# Reshaping a nanobody against a YozE family protein

The target is a YozE family protein from Lactobacillales: MIILTFKKWLKTFESVDHPIGDLARDVLSDKDFPNKINSVEDITEYLSSKRASTAAISTAENAYLYYSLDENLVTYVNNELVWRNKN

The starting nanobody, numbered sequentially along its chain: EVQLVESGGGLVQAGGSLRLSCAASGFTISNGFNYWYRQAPGKEREWVAAIYIDGDTDYADSVKGRFTISRDNSKNTVYLQMNSLKPEDTAVYYCNVLIILRGGHHEDYWGQGTQVTVSS

Co-folded model of the target and the binder:
């Protein structure tokens, strides 16, 4: 089973010519980008502190959602995202 | 086969409105990032609008307040409502989906484009 950090997952979009690719390239070049990401707020607060555009922040929020679904950290129950059981 | 088909383009006078449609087949349009782009003659292709999985939207500054992106998942279709059109909106409009797959894999699909011409 592959376990990726959000930053490593985002690297797969490095060559994409869309807003998510712009985000990936910015994150990869940002030595201050947080090493630990435990919530979407960790990302959005950091990006807001760097005066990122609303489109960049929205992209990051949705990228983190896809990352969380892909890493099996969340699932849908009755059309709501819920964190999976710890074990 | 994955296909994106744009429609709704045409000739319109300044101040007018058009509604573009982008119908997807072969995949579920909400399984990725949905974008509209445009390319005017002699210019680079530019991002226009995005709609996200949670339904939030974002727009380029040049169209904000005039254009509205929306999605009807039951029809597997994304729309771009363009109001208060200006001659500088003249371009070929492309819909795009960046499908997100497991492990960070992704697939990038484009429509053929639809021409929008705004006369003064």
């Amino acid at each position: 089973m592959i376990i990726l950090t959000f930053k490593k997952w985002l690297k797969t979009f490095e060559s994409v010519d869309h807003p998510i690719g712009d985000l990936a390239r910015d994150v990869l070049s940002d030595k201050d980008f947080p090493n630990k990401i435990n919530s979407v707020e960790d990302i959005t607060e950091y990006l807001s502190s760097k005066r990122a555009s609303t489109a960049a922040i929205s992209t990051a929020e949705n990228a983190y959602l896809y990352y969380s679904l892909d890493e099996n950290l969340v699932t849908y129950v009755n059309n709501e995202l819920v964190w999976r059981n710890k074990n | 086969e994955v296909q994106l088909v744009e429609s709704g383009g045409g000739l319109v006078q300044a101040g007018g409105s058009l509604r573009l449609s982008c119908a997807a087949s072969g995949f579920t349009i909400s399984n990725g990032f949905n974008y509209w782009y445009r390319q005017a003659p002699g210019k680079e292709r530019e991002w226009v609008a995005a709609i996200y999985i949670d339904g939030d939207t974002d727009y380029a500054d040049s169209v904000k307040g005039r254009f509205t992106i929306s999605r009807d998942n039951s029809k597997n279709t994304v729309y771009l409502q363009m109001n208060s059109l200006k001659p500088e909106d003249t371009a070929v409009y492309y819909c795009n989906v960046l499908i997100i797959l497991r492990g960070g894999h992704h697939e990038d699909y484009w429509g053929q484009g639809t021409q929008v011409t705004v006369s003064s």

Every structure and binding effect described here is computed rather than measured.

## CDR2 and the target's S58–N62 stretch

Do S30N, D58Q and R102K strengthen the binder's hold? On the target, S30's backbone hydrogen-bonds to Y66, D58 bonds to T54 and S58 beside A55, and R102 grazes D70.

Yes, predicted binding strengthens, and this candidate becomes the running best. Q58 bonds to the target's T59 and A55 backbone, K102 bonds to its D70 backbone, and N30 brushes its Y76. The binder's I53 also gains contacts with target L65 and Y66. Glutamine's longer reach may help, but no replacement can take sole credit.

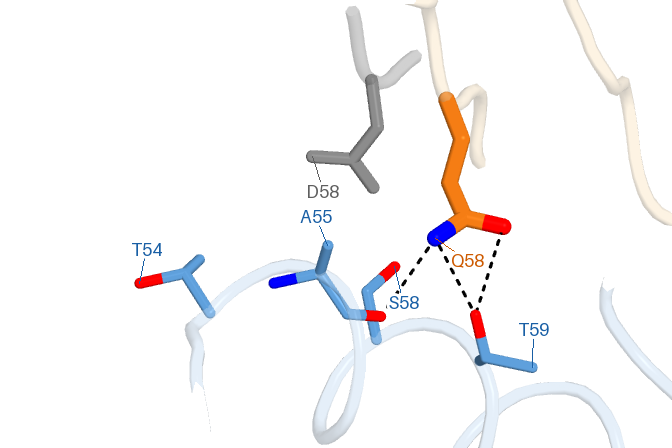
D58Q beside target T54, A55, S58 and T59, with the old side chain gray, the new one orange and the target blue. Here and below, any dashes link polar atoms that lie close in one sampled model; a bond that most other predictions lack is treated as absent in the text.

Is the combination of Y35I, Y52F, D56S and L98I an upgrade or a downgrade? Y35 rests against target H18 and P19, Y52 against N62 and Y66, and L98 against F13 and H18, while D56 hydrogen-bonds to N62.

A large predicted downgrade. F52 trades the target's Y66 for P19 and I20, I35 loses P19, and I98 loses F13. The binder's Y37 also lets go of target H18. S56 adds a bond to target S58, apparently too little to compensate.

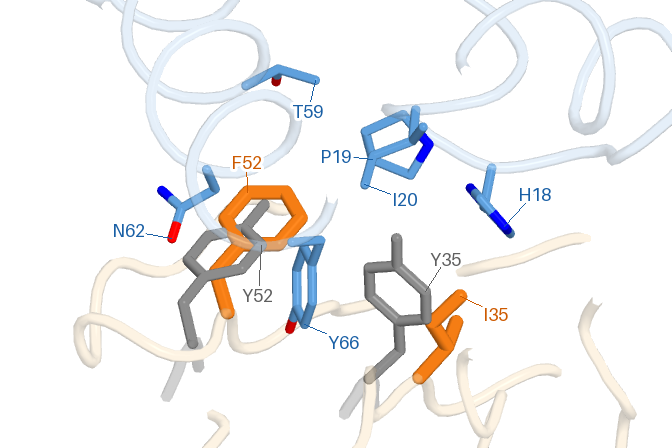
Y52F and Y35I with target H18, P19, I20, T59, N62 and Y66.

## Around the target's Y66

Would you rate I53L, G103Y and D108Y as positive, negative or null for affinity? I53 nestles among target L65, Y66, L69 and Y76, G103's backbone bonds to D70, and D108 bonds to H18.

Strongly negative, by prediction. No reliable bound arrangement emerges, so there are no new contacts to read. Tyrosines may be too bulky where glycine and aspartate made hydrogen bonds.

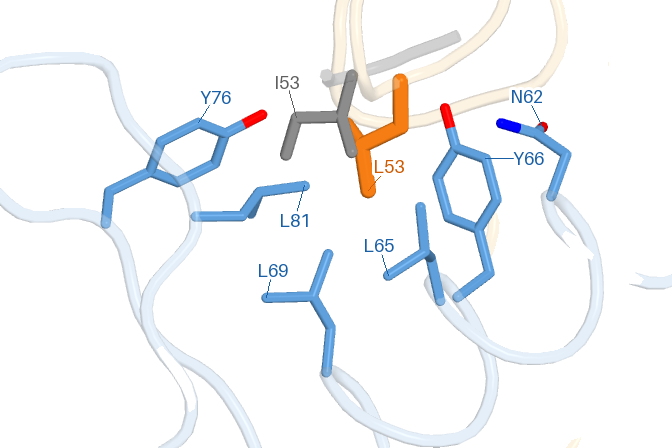
I53L with target N62, L65, Y66, L69, Y76 and L81.

If G32R and I100V are made, does binding suffer? G32's backbone hydrogen-bonds to target Y66, and I100 leans on F13.

Yes, modelled binding suffers badly, and the binder's placement becomes uncertain. Arginine could crowd a close backbone approach, while valine offers less greasy surface to the target's F13.

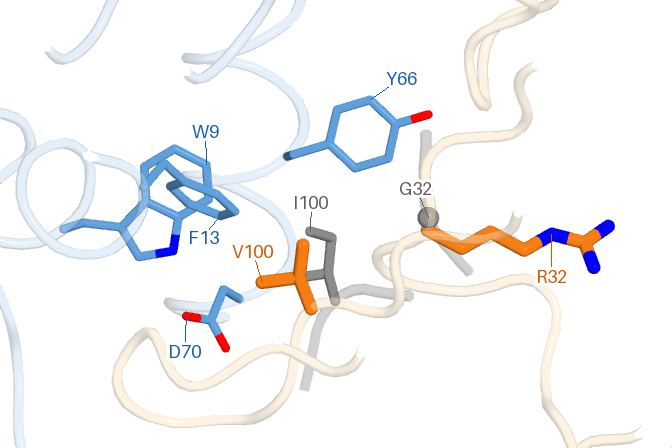
I100V and G32R with target W9, F13, Y66 and D70.

## The target's H18 and the CDR3 loop

Are N31L, Y35H, I99L and E107L a gain or a loss? Only Y35 has steady partners on the target, H18 and P19.

A predicted gain, and all four join the running best. H35 keeps the target's H18 but gives up P19, L31 skims its Y66, and L99 and L107 make no lasting contact. The contacts do not explain the improvement.

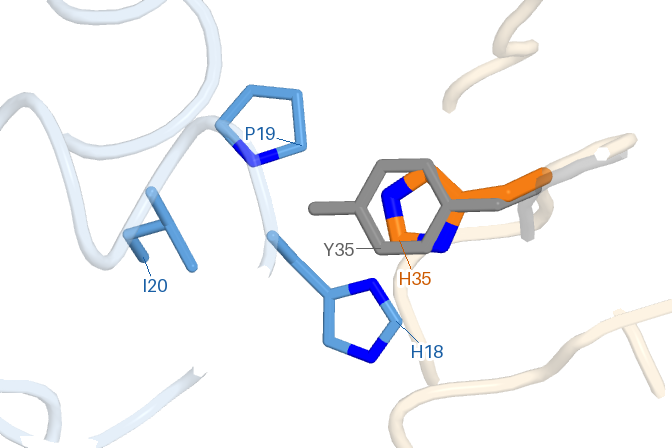
Y35H with target H18, P19 and I20.

Do L31M, L101Y, K102N and G104Y tighten the grip? L31 lightly meets target Y66, L101 and K102 graze D70, with K102 also near N72, and G104's backbone bonds to T12 and D70.

No, predicted binding is much weaker, with no convincing complex. G104Y is a plausible suspect, since glycine allows tight turns and close approaches that a large ring may prevent.

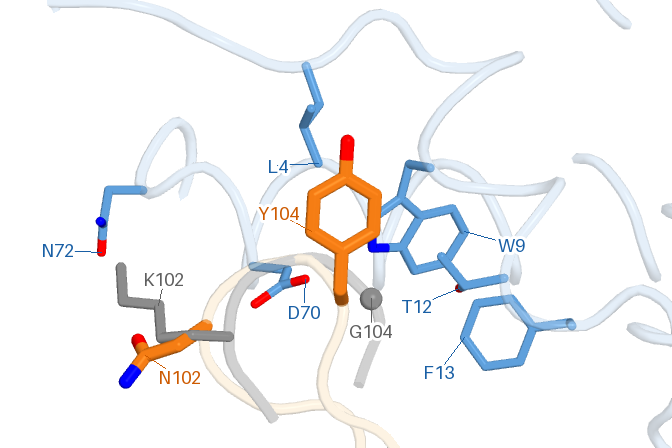
G104Y and K102N with target L4, W9, T12, F13, D70 and N72.

Do Y52W, N96G and L98I make an upgrade or a downgrade? Y52 lies against target N62 and Y66, N96 just reaches H18, and L98 touches F13 and H18.

A steep downgrade in the prediction. W52 adds the target's H18 and T59 to its partners, but G96 loses contact, I98 loses target F13, and the binder's Y37 again parts from H18. The larger ring may gain its contacts by shifting the rest of the interface.

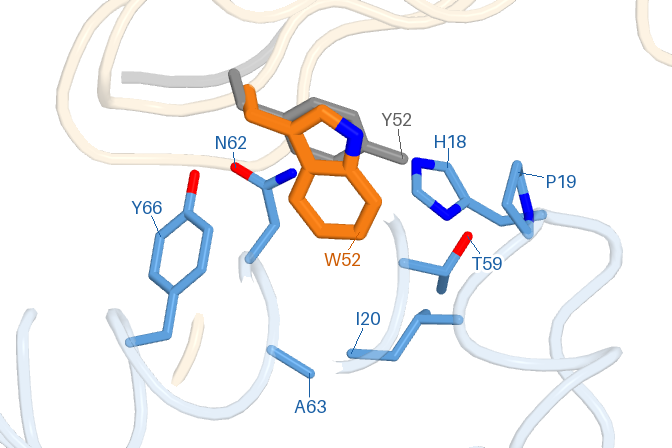
Y52W with target H18, P19, I20, T59, N62, A63 and Y66, the old binder laid onto the new pose.

## CDR1 and the neighboring loops

Are F33T and I53V positive, negative or null? F33 covers target I20 and Y66, and I53 fills the patch formed by L65, Y66, L69 and Y76.

Very negative for predicted affinity, and the binder finds no dependable position. Both replacements shrink side chains on a hydrophobic surface, probably leaving it poorly covered.

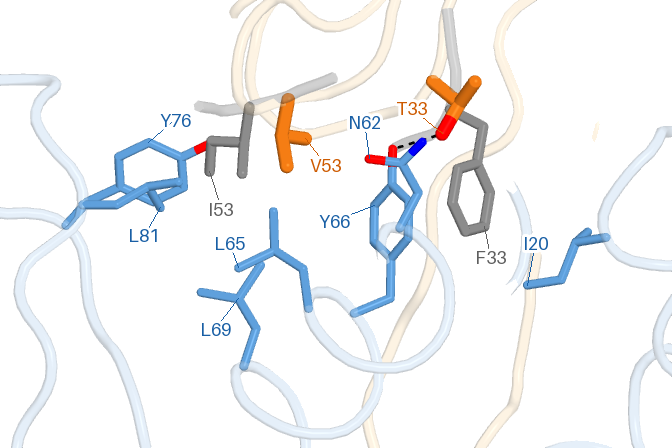
I53V and F33T with target I20, N62, L65, Y66, L69, Y76 and L81.

Would binding suffer with I29L, N30S, D56G and K102P? I29 has no steady partner. In the running best, N30 hydrogen-bonds to target Y76, D56 bonds to N62, and K102 brushes D70 and N72.

Yes, predicted binding drops sharply. S30 only grazes the target's Y66 and G56 loses contact, while L29 and P102 change little at the interface. Losing the polar links to target Y76 and N62 is a likely contributor.

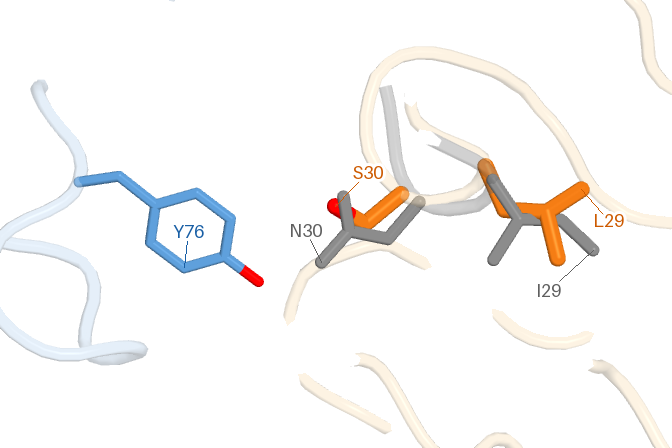
N30S and I29L with target Y76.

Is the pair L31I and G103V a gain or a loss? L31 skims target Y66, and G103 offers a backbone hydrogen bond to D70.

A heavy predicted loss. I31 behaves much like leucine, and V103 keeps the bond while gaining the target's I3, L4 and E71. However, the binder's D108 loses target H18, and its Q58 no longer rests against target S58. Extra bulk at the loop tip may pry other contacts loose.

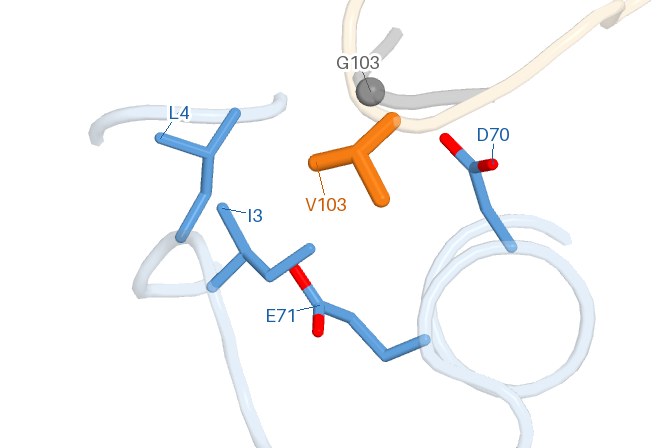
G103V with target I3, L4, D70 and E71.

## The patch at the target's F13 and H18

Do L31R, H35F and L98F strengthen binding? L31 is at the edge of target Y66, H35 sits against H18, and L98 spans F13 and H18.

No, computed binding falls a long way, leaving no trustworthy structure. Two new phenylalanines beside the target's H18 may overfill the space, though the arginine could also matter.

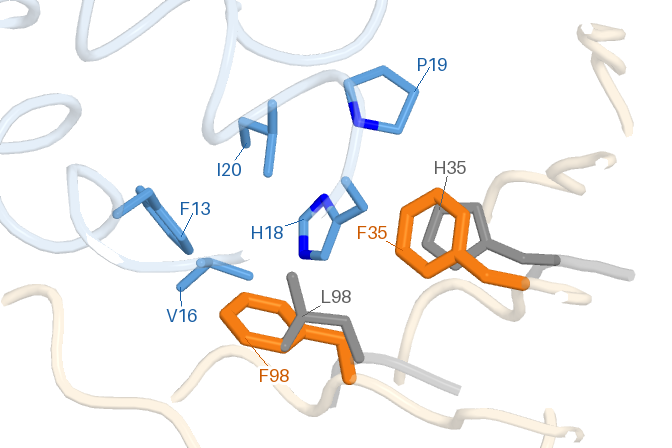
L98F and H35F with target F13, V16, H18, P19 and I20.

Are Y52F and L98D an upgrade or a downgrade? Y52 contacts target N62 and Y66, and L98 contacts F13 and H18.

A major predicted downgrade, with the docking unresolved. Y52F removes only a hydroxyl, whereas L98D puts a charge against the target's F13. Burying that charge is probably costly.

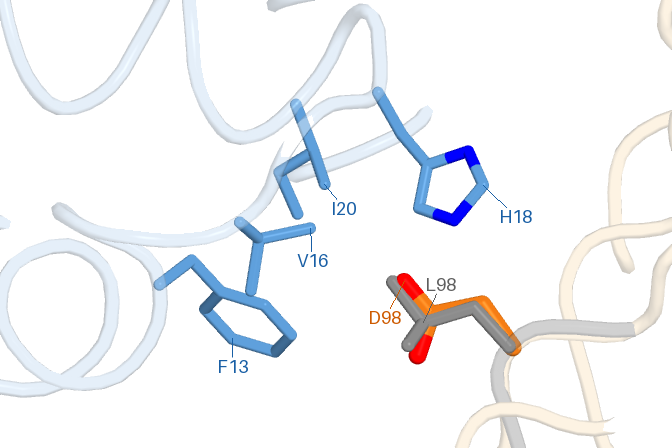
L98D with target F13, V16, H18 and I20, the variant laid onto the earlier design's pose.

How do G32N and Y52D rate: positive, negative or null? G32's backbone and Y52's ring both meet target Y66, and Y52 also touches N62.

Deeply negative for expected affinity, without a credible bound arrangement. Aspartate is probably a poor cover for the target's aromatic ring, and asparagine may intrude where glycine fits.

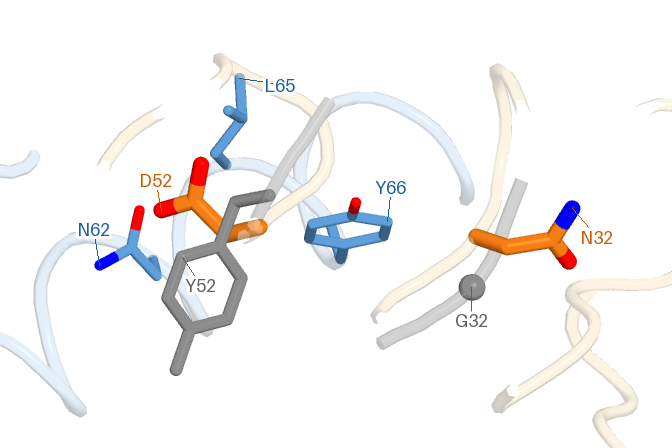
Y52D and G32N with target N62, L65 and Y66, the variant laid onto the earlier design's pose.

Does binding suffer under D54R, L98I and D108N? D54 lies beside target L65, L98 against F13 and H18, and D108 hydrogen-bonds to H18.

Yes, severely, according to the prediction. R54 keeps the target's L65, but I98 merely brushes its F13 and V16, and N108 loses contact. The binder's H35 gains a bond to target H18 while Y37 loses one. That Y37 loss accompanies every L98I candidate, suggesting that isoleucine's branch near the backbone fits poorly, although it never appears alone.

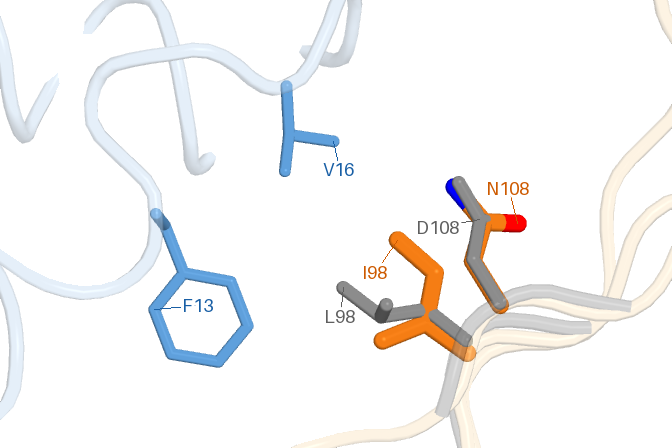
L98I and D108N with target F13 and V16, the old binder laid onto the new pose.

## CDR2 along the target's helix

Do F33W, D54V, Q58F and H106F amount to a gain or a loss? F33 touches target I20 and Y66, D54 touches L65, and H106 touches F13 and V16. Q58 hydrogen-bonds to target S58, T59 and the A55 backbone.

A large predicted loss, and the complex is left in doubt. Phenylalanine cannot make glutamine's side-chain hydrogen bonds, and tryptophan may be too large for position 33.

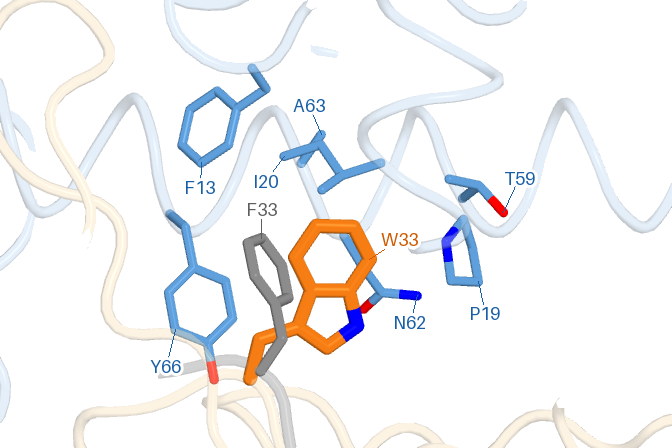
F33W with target F13, P19, I20, T59, N62, A63 and Y66, the variant laid onto the earlier design's pose.

Do Y52I and D56N improve the hold? Y52 rests against target N62 and Y66, and D56 hydrogen-bonds to N62.

Yes, modelled binding strengthens, making this the running best. I52 and N56 keep those same partners. The binder's F33 and Q58 also reach target N62, with Q58 giving up its A55 bond, and L98 gains target V16. A compact hydrophobic side chain may let its neighbors settle closer, but the amide at 56 could equally contribute.

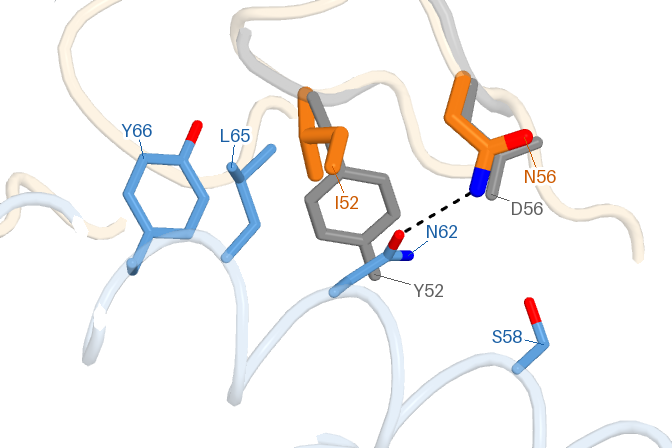
Y52I and D56N with target S58, N62, L65 and Y66.

Are G32N, D54K, N56F and G103A an upgrade or a downgrade? The backbones of G32 and G103 bond to target Y66 and D70 respectively, D54 touches L65 and L81, and N56 bonds to N62.

A severe predicted downgrade, with no settled placement. Phenylalanine cannot keep the side-chain bond to target N62, and both glycine sites may lack room for anything larger.

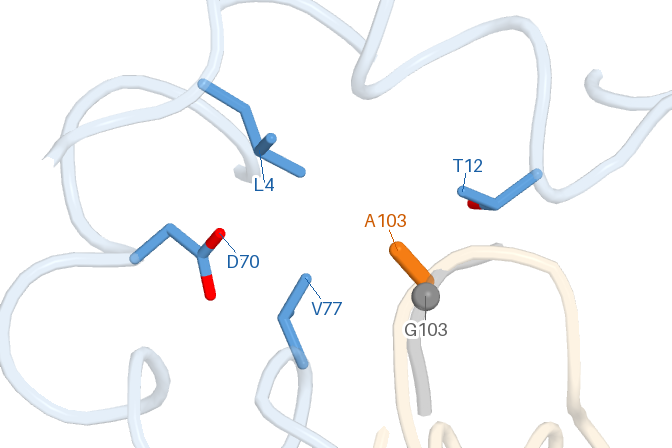
G103A with target L4, T12, D70 and V77.

Would you call H35Y and Q58D, both returns to the starting residues, positive, negative or null? H35 contacts target H18, and Q58 hydrogen-bonds to S58, T59 and N62.

Negative for predicted affinity, so neither is kept. Y35 regains the target's P19, but D58 bonds to target S58 and N62 without reaching T59. This fits an advantage for the longer glutamine, though the two effects cannot be separated.

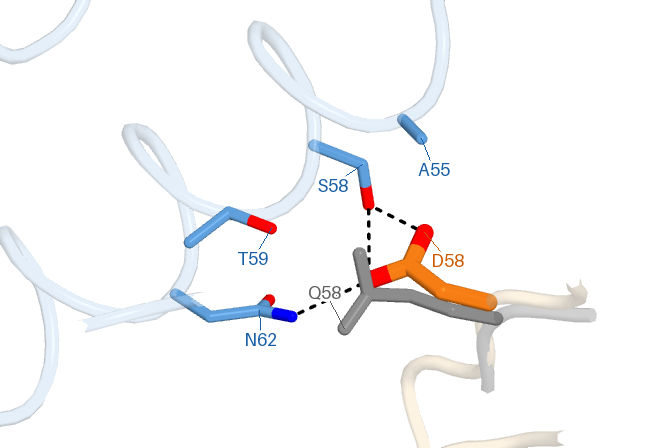
Q58D with target A55, S58, T59 and N62.

## What this target wants

The best design carries S30N, N31L, Y35H, Y52I, D56N, D58Q, I99L, R102K and E107L. It has a confident modelled interface and is predicted to bind far better than the start.

Its sequence is: EVQLVESGGGLVQAGGSLRLSCAASGFTINLGFNHWYRQAPGKEREWVAAIIIDGNTQYADSVKGRFTISRDNSKNTVYLQMNSLKPEDTAVYYCNVLLILKGGHHLDYWGQGTQVTVSS

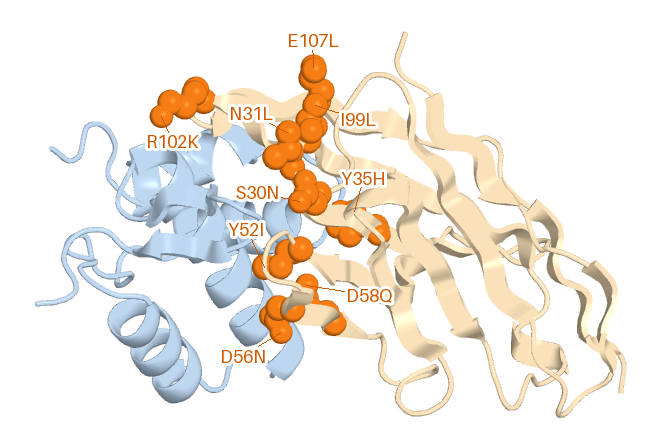
The whole final complex, with the target pale blue, the binder pale orange and side chains that differ from the start as orange spheres.

The predictions favor well-fitted hydrophobic side chains at the center. The binder's F33, I52, I53 and I100 surround target Y66, while L98 and I100 cover target F13. Target H18 is held by H35, L98 and W110, with hydrogen bonds from Y37 and D108.

At the rim, they favor amides: N30 for the target's Y76, N56 for its N62, and Q58 for its S58, T59 and N62. They also favor glycine at binder positions 32, 103 and 104, where the backbone bonds to target Y66, D70 and T12.

The changes to avoid appear to be adding side chains at those glycines, altering L98 or I53, putting aspartate at 52 or 98, and losing the bonds to target H18. Because every candidate combines replacements, these position-by-position preferences remain inferences.